Designing a nanobody against a DUF3240 family protein

The target is a DUF3240 family protein from Azohydromonas, possibly a single domain of it: MATTVCLTLLVPTPVQQRVIDFLLAQDAAQVEFSMHAVAARGPLVRMQLDEERVLGFAARTEVKLLLPQPVCEALLPPLRALLAGCDGGFWITPVQRFEAFDATAAAAAGAA

The starting nanobody, numbered sequentially along its chain: EVQLVESGGGLVQAGGSLRLSCVASGITLGRNSNAWYRQPPGNERDWVATITGSRTIYADSVKGRFTVSRDNAKNTLYLQMNSLEPEDTATYYCWDLRRMIWGQGTLVTVSS

Backbone model:
């Protein structure tokens, strides 16, 4: 039985459309994703604007995907190729439990 | 039932070309990502190329030498392999993201 994971991508905000276009080209019933703006600091992120240097944080976008683990493993290689050379990175966390409020939506997330 | 069947493998000399085919039955290719992977003898399965819609993405090791394509009328995924090197020796597998299934594989041996 496939374990659900959350794949989180931290990417430069101008790059987010490249990720969105790739994800939308998959069948929408196969890939749950969301995104939000974050203020980021750390070795994965270079502050490139004067306002970022003053504030001490860089503006980035986090894209979160809920995926069966085999789907995550299949999407990672093309995503890494798509994002080659960008600041940021990714991490994978296990999802202990995932359920849709509407049972018909859950069929898309986990159905064979 | 649902099957992916790879063919076109064989023995070829370095510098040569081969075209692999993957015929799908019980599923329509092209609704999401389709991919080629390869497993060199004694090693793990490596990603080769992905086609999503009309977009193609390649591993660095094969970029410029391999071309993935899909014929919707024949429900067939192709991998054109040019300028083959001994390091390309592997069993090549077709993958369908929607059904999360592999084919049985076709062996390519590139001799020097």
């Amino acid at each position: 039985m496939a374990t659900t994971v959350c794949l989180t991508l931290l990417v430069p905000t101008p790059v987010q459309q490249r990720v969105i276009d790739f994800l939308l080209a998959q069948d929408a019933a196969q890939v749950e994703f969301s995104m939000h703006a974050v203020a980021a600091r750390g070795p994965l992120v270079r502050m490139q604007l004067d306002e970022e240097r003053v504030l001490g944080f860089a503006a980035r976008t986090e894209v979160k995907l809920l995926l069966p683990q085999p789907v995550c493993e299949a999407l990672l290689p093309p995503l890494r190729a798509l994002l080659a050379g960008c600041d940021g990175g990714f991490w994978i966390t296990p999802v202990q439990r995932f359920e849709a409020f509407d049972a018909t939506a859950a069929a898309a997330a986990g159905a064979a | 039932e649902v099957q992916l069947v790879e063919s076109g493998g064989g023995l070829v000399q370095a510098g040569g070309s081969l075209r692999l085919s993957c015929v799908a039955s019980g599923i329509t290719l092209g609704r999401n990502s389709n991919a080629w992977y390869r497993q060199p003898p004694g090693n793990e399965r490596d990603w080769v190329a992905t086609i999503t819609g009309s977009r193609t993405i390649y591993a660095d090791s094969v970029k410029g030498r391999f071309t993935v394509s899909r014929d919707n009328a024949k429900n067939t995924l192709y991998l054109q392999m040019n300028s083959l090197e001994p390091e390309d020796t592997a069993t090549y597998y077709c993958w369908d993201l929607r059904r999360m299934i592999w084919g049985q594989g076709t062996l390519v041996t590139v001799s020097s």

All structures and shifts in binding described here come from computation, not experiment.

What happens when the nanobody takes Asn32Val in CDR1 together with Leu97Val and Arg98Gly in CDR3? The starting design has no reliable placement on the target, so the old residues have no known partners. The mutant is expected to be a weaker binder. It is also unplaced, and no single change can be blamed.

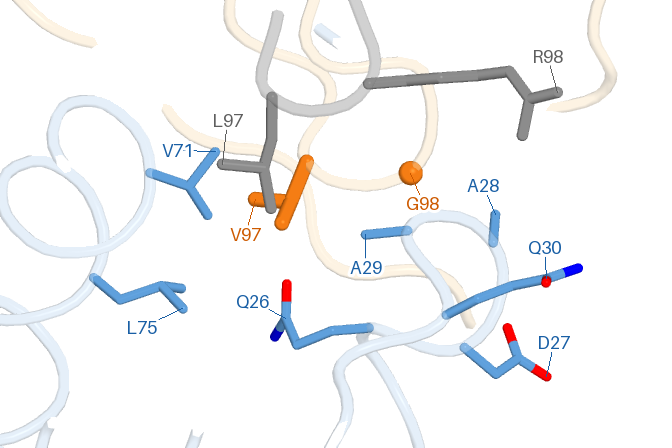
Leu97Val and Arg98Gly are shown with target residues including Gln26, Asp27, Gln30 and Val71, with old side chains gray, new ones orange and the target blue. Throughout, dashed lines are the polar contacts of just the one model drawn; the discussion ignores those that don't recur across predictions.

How does the starting design respond to Ser33Glu, which puts an acid in place of a CDR1 serine with no established contacts? The predicted effect is negative. The binding mode stays uncertain, leaving no contacts to explain why.

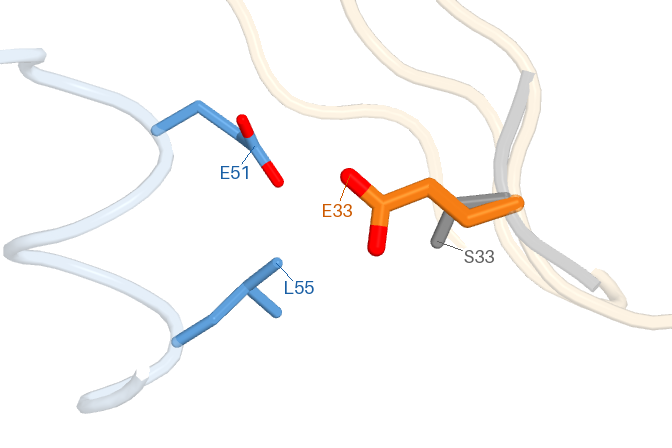
Ser33Glu is shown with target Glu51 and Leu55, the old binder laid onto the new pose.

What about the opposite charge at the same serine, Ser33Arg? This change is predicted to be harmful too, and again no trustworthy complex emerges. Since both charges lose, the sign of the charge is unlikely to be the whole story.

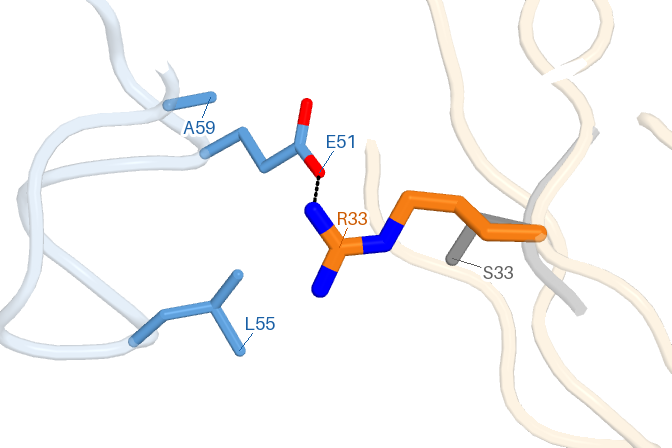
Ser33Arg is shown with target Glu51, Leu55 and Ala59, the old binder laid onto the new pose.

What does Arg55Tyr do in CDR2, where the arginine likewise has no assigned partner? Trading the charge for an aromatic ring is predicted to be harmless but no help. The nanobody remains unplaced, and the starting design is still the current lead.

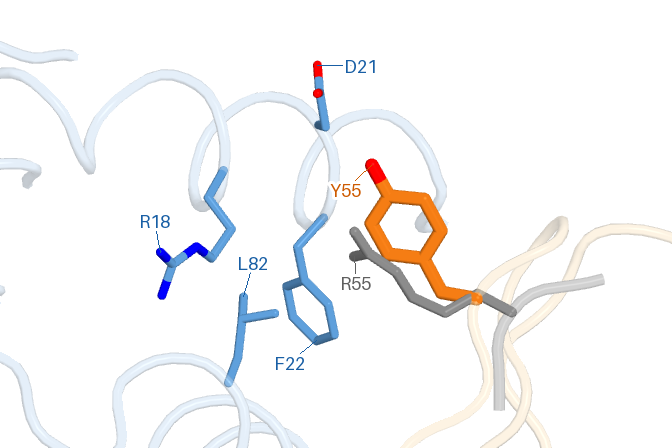
Arg55Tyr is shown with target Arg18, Asp21, Phe22 and Leu82.

How much does Thr52Val matter, swapping a hydroxyl for a methyl on another CDR2 residue without known contacts? The mutant is expected to be a stronger binder and becomes the current lead. A credible complex now appears, with Val52 resting against Phe22 and Ala25 on a target helix. Valine has nearly the shape of threonine, so the gain probably comes from offering a wholly nonpolar group to this nonpolar patch.

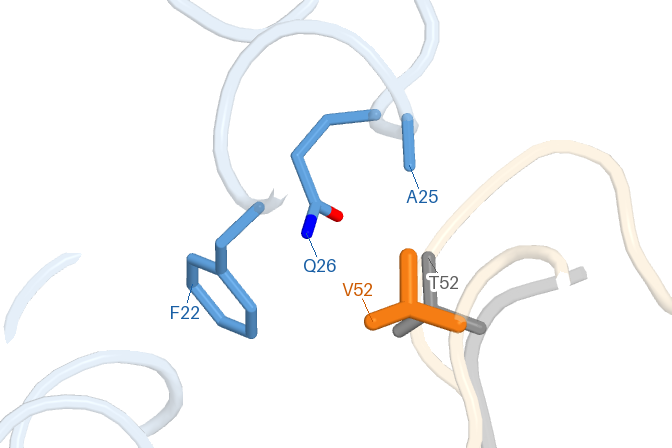
Thr52Val is shown with target Phe22, Ala25 and Gln26.

In the current lead, Ser33 hydrogen-bonds to the target's loop residue Gln26, including through the backbone. What follows from Ser33Asp? The predicted effect is strongly negative, and the complex is no longer dependable. In these surroundings, a carboxylate may be a poor substitute for a small hydroxyl that can donate a hydrogen bond.

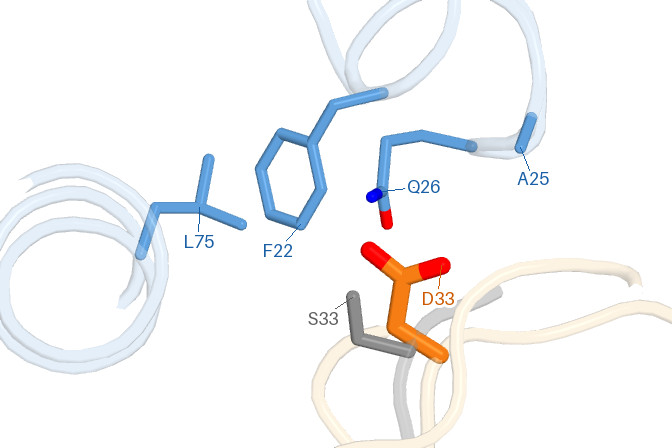
Ser33Asp is laid onto the earlier pose, with target Phe22, Ala25, Gln26 and Leu75.

What is the result of Trp95Asp in CDR3, where the tryptophan lies against target Ala74? The mutant is expected to be a far weaker binder, with no convincing placement. A small, charged side chain presumably cannot replace a broad ring against a nonpolar methyl group.

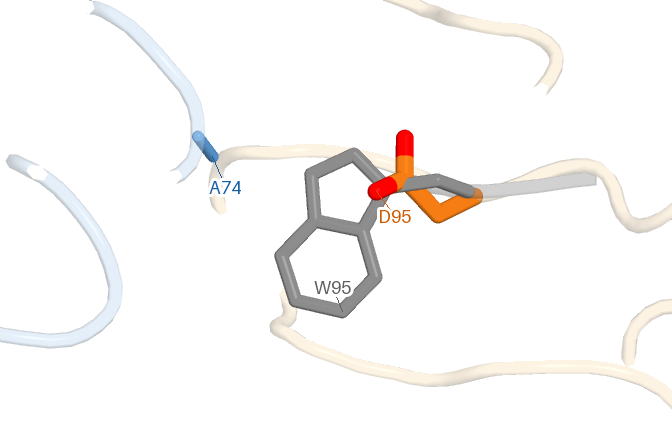
Trp95Asp is laid onto the earlier pose, with target Ala74.

Leu97 in CDR3 sits against target Val71 and Leu75. How does Leu97Phe compare? It is predicted to be very harmful, and the binding mode becomes uncertain. Both residues are hydrophobic, so shape is the likely problem: the larger, rigid ring may not fit where leucine does.

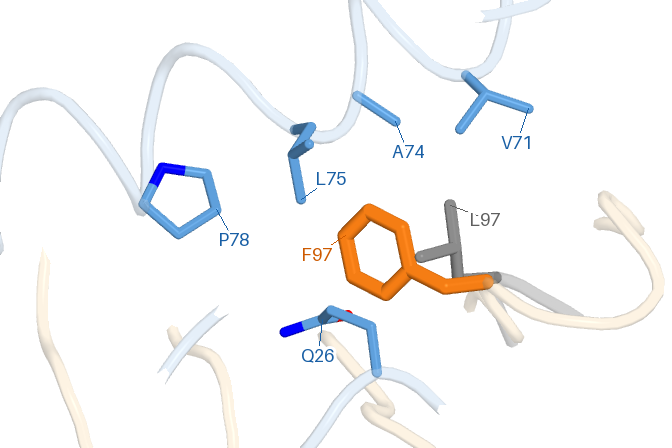
Leu97Phe is shown with target residues including Val71, Ala74 and Leu75.

What comes of Arg55Ile, now that the CDR2 arginine touches target Leu82? The predicted effect is strongly positive, making this mutant the current lead. Ile55 lies against target Asp21 and Phe22 instead. Elsewhere, the binder's Arg31 gains a salt bridge to Asp27, Val52 reaches Gln26 and Met100 meets Pro70, while Asn32 leaves Asp27. A compact, branched hydrophobe probably seats CDR2 better beside Phe22. Tyrosine brought no gain here, though it was tried before Val52 was present.

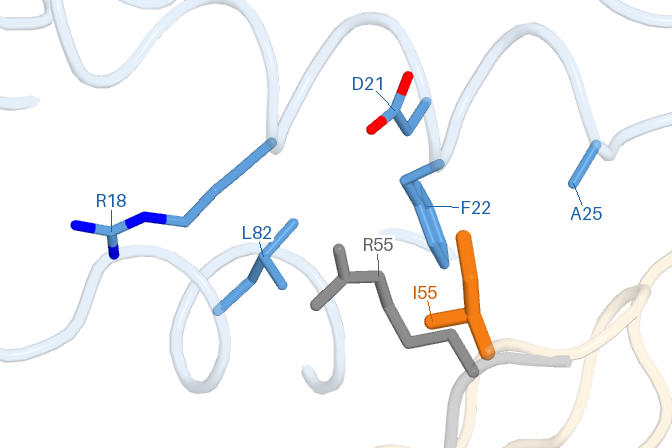
Arg55Ile is shown with target Arg18, Asp21, Phe22, Ala25 and Leu82.

With Ile55 in place and Ser33 still hydrogen-bonded to target Gln26, what does Ser33Asp do? Once more the mutant is expected to be a much weaker binder, and it cannot be placed with confidence. The improved CDR2 apparently does not compensate for disturbing the Gln26 contact.

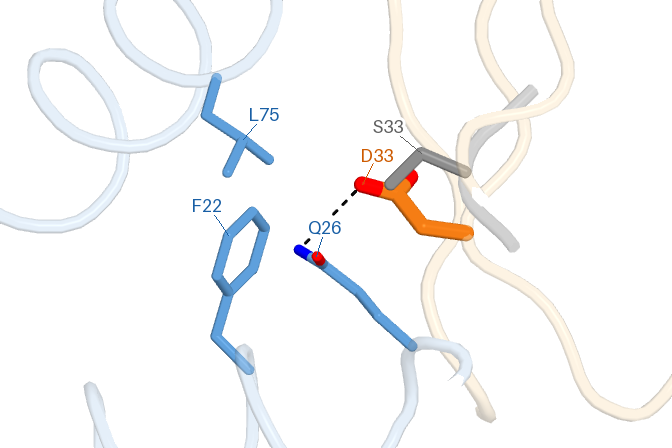
Ser33Asp is shown with target Phe22, Gln26 and Leu75.

Val52 now touches target Phe22, Ala25 and Gln26. What if Val52Thr restores the original residue? The reversal is predicted to be harmful. Threonine keeps the same neighbors, which suggests that the cost lies in burying a hydroxyl against a mostly nonpolar surface.

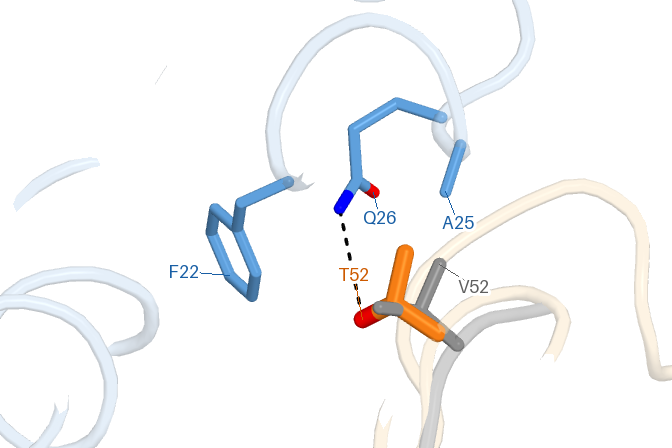
Val52Thr is shown with target Phe22, Ala25 and Gln26.

What does Trp95Ile do, putting a smaller hydrophobe in place of the ring that covers target Ala74? The predicted effect is negative. Ile95 makes no lasting contact with the target. The binder's Leu97 shifts from Val71 to Ala74 and Met100 picks up Val71, while Arg31 and Ser33 lose backbone hydrogen bonds to Asp27 and Gln26. Tryptophan's bulk seems to hold the neighboring loops in register, and isoleucine's nonpolar character may be why it costs less than aspartate did.

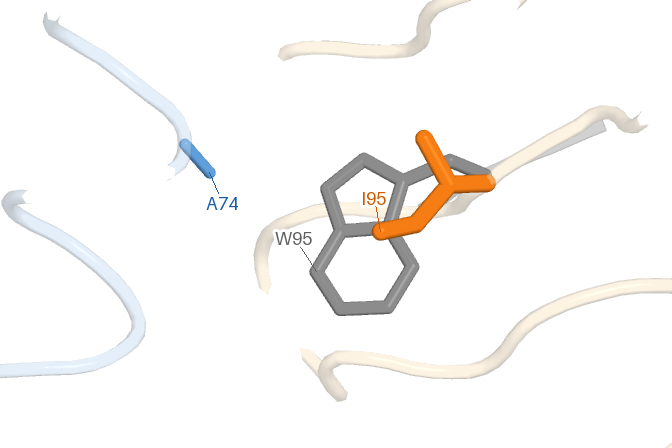
Trp95Ile is shown with target Ala74.

Gly53 in CDR2 only grazes target Ala25. How does Gly53Lys fare? It is predicted to be neutral and is not kept. Lys53 does lean on Ala25, but the binder's Arg31 loses its salt bridge and backbone hydrogen bond to Asp27, and Ser33 loses its backbone bond to Gln26. The gain and the losses may simply cancel.

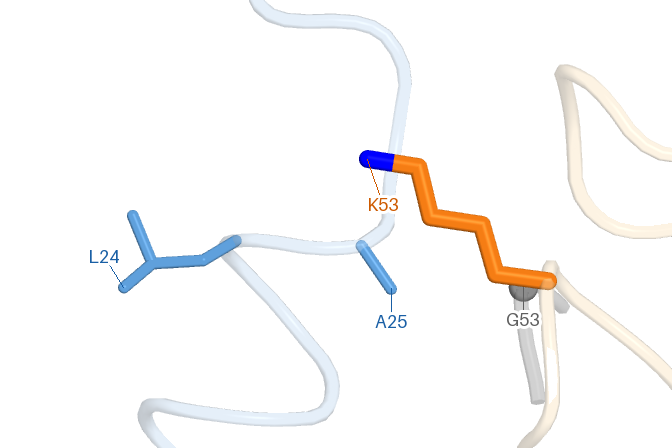
Gly53Lys is shown with target Leu24 and Ala25.

What happens when Ser33Asp is combined with Arg98Lys and Arg99His in CDR3? Beforehand, Ser33 hydrogen-bonds to target Gln26, Arg98 forms a salt bridge with Asp27, and Arg99 has no steady partner. This mutant is expected to be a stronger binder and becomes the current lead. Asp33 both hydrogen-bonds to Gln26 and packs against it. Lys98 rests on Asp27, Lys98 and Leu97 each gain a backbone hydrogen bond to target Gln30, and His99 makes no lasting contact. The salt bridges to Asp27 disappear, as do Arg31's backbone bond to it and Thr50's contact with target Pro78. Since Ser33Asp alone was predicted to be very harmful, its effect evidently depends on its companions. Perhaps the altered CDR3 settles against Gln30 in a way that accommodates the aspartate, but no single change can take the credit.

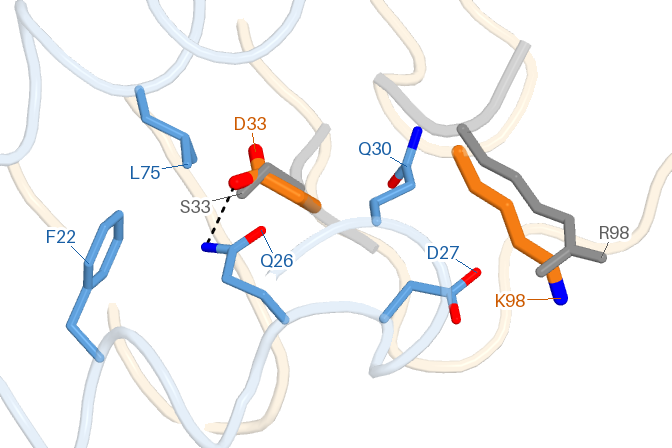
Ser33Asp and Arg98Lys are shown with target residues including Gln26, Asp27 and Gln30.

How do Arg31Tyr, Val52Pro and Met100Phe act together, one in each CDR? Arg31 just brushes target Ala25, Val52 covers Phe22, Ala25 and Gln26, and Met100 lies on Pro70. The set is predicted to be severely harmful, and no reliable complex remains. Proline could distort CDR2 at a sensitive position, though either new ring might also be responsible.

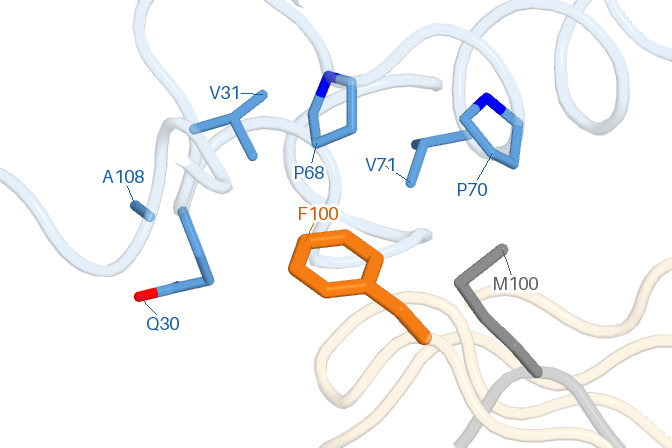
Met100Phe is shown with target residues including Gln30, Pro68, Pro70 and Val71.

What about Asp33Tyr, Val52Lys and Lys98Asn? Asp33 is bonded to target Gln26, Val52 sits on the Phe22 patch, and Lys98 engages Asp27 and Gln30. The predicted effect is strongly negative, with the nanobody's placement again in doubt. A charge on the nonpolar patch is a plausible cause, as are crowding at Gln26 and losing the lysine beside Asp27, but they cannot be separated.

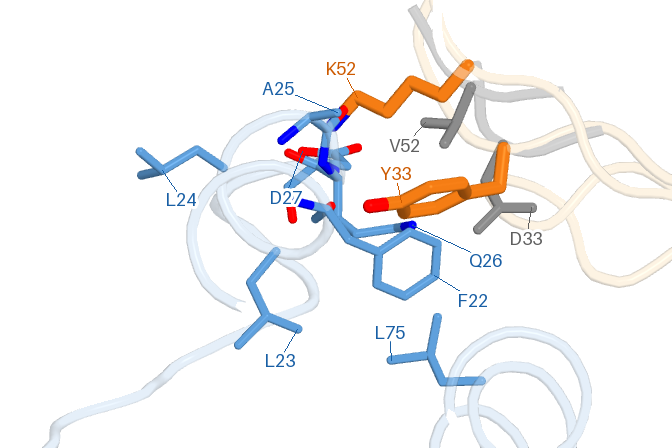
Asp33Tyr and Val52Lys are laid onto the earlier pose, with target residues including Phe22, Ala25, Gln26 and Asp27.

The best design overall carries Ser33Asp, Thr52Val, Arg55Ile, Arg98Lys and Arg99His. It has a confidently modelled interface and is expected to be a far stronger binder than the start.

Its sequence is: EVQLVESGGGLVQAGGSLRLSCVASGITLGRNDNAWYRQPPGNERDWVATIVGSITIYADSVKGRFTVSRDNAKNTLYLQMNSLEPEDTATYYCWDLKHMIWGQGTLVTVSS

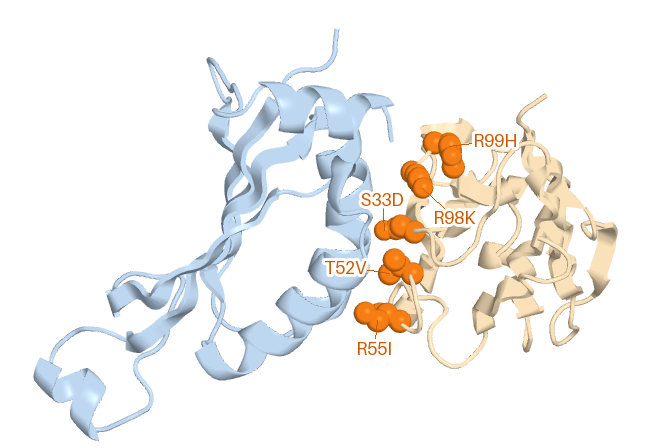
The final complex is shown with the target pale blue, the binder pale orange and the side chains that differ from the start as orange spheres.

The predictions favor a binder that covers the target's helical surface with well-fitted nonpolar side chains. In CDR2, that means valine at 52 against target Phe22 and Ala25, and isoleucine at 55 beside Asp21. The binder's Ile57 on Phe22 and Pro78, and its framework Trp47 on Pro77, Pro78 and Ala81, extend this surface, although neither was varied. In CDR3, the predictions favor keeping tryptophan at 95 and leucine at 97, the latter against target Val71 and Leu75, with Met100 alongside on Pro70.

At the polar edge, they favor a short hydrogen-bonding residue at binder position 33 for target Gln26, and backbone bonds from positions 97 and 98 to Gln30. Salt bridges to Asp27 appear dispensable. They disfavor a polar group at 52, a return to arginine at 55, a smaller residue at 95, phenylalanine at 97, and aspartate at 33 without the accompanying changes in CDR3.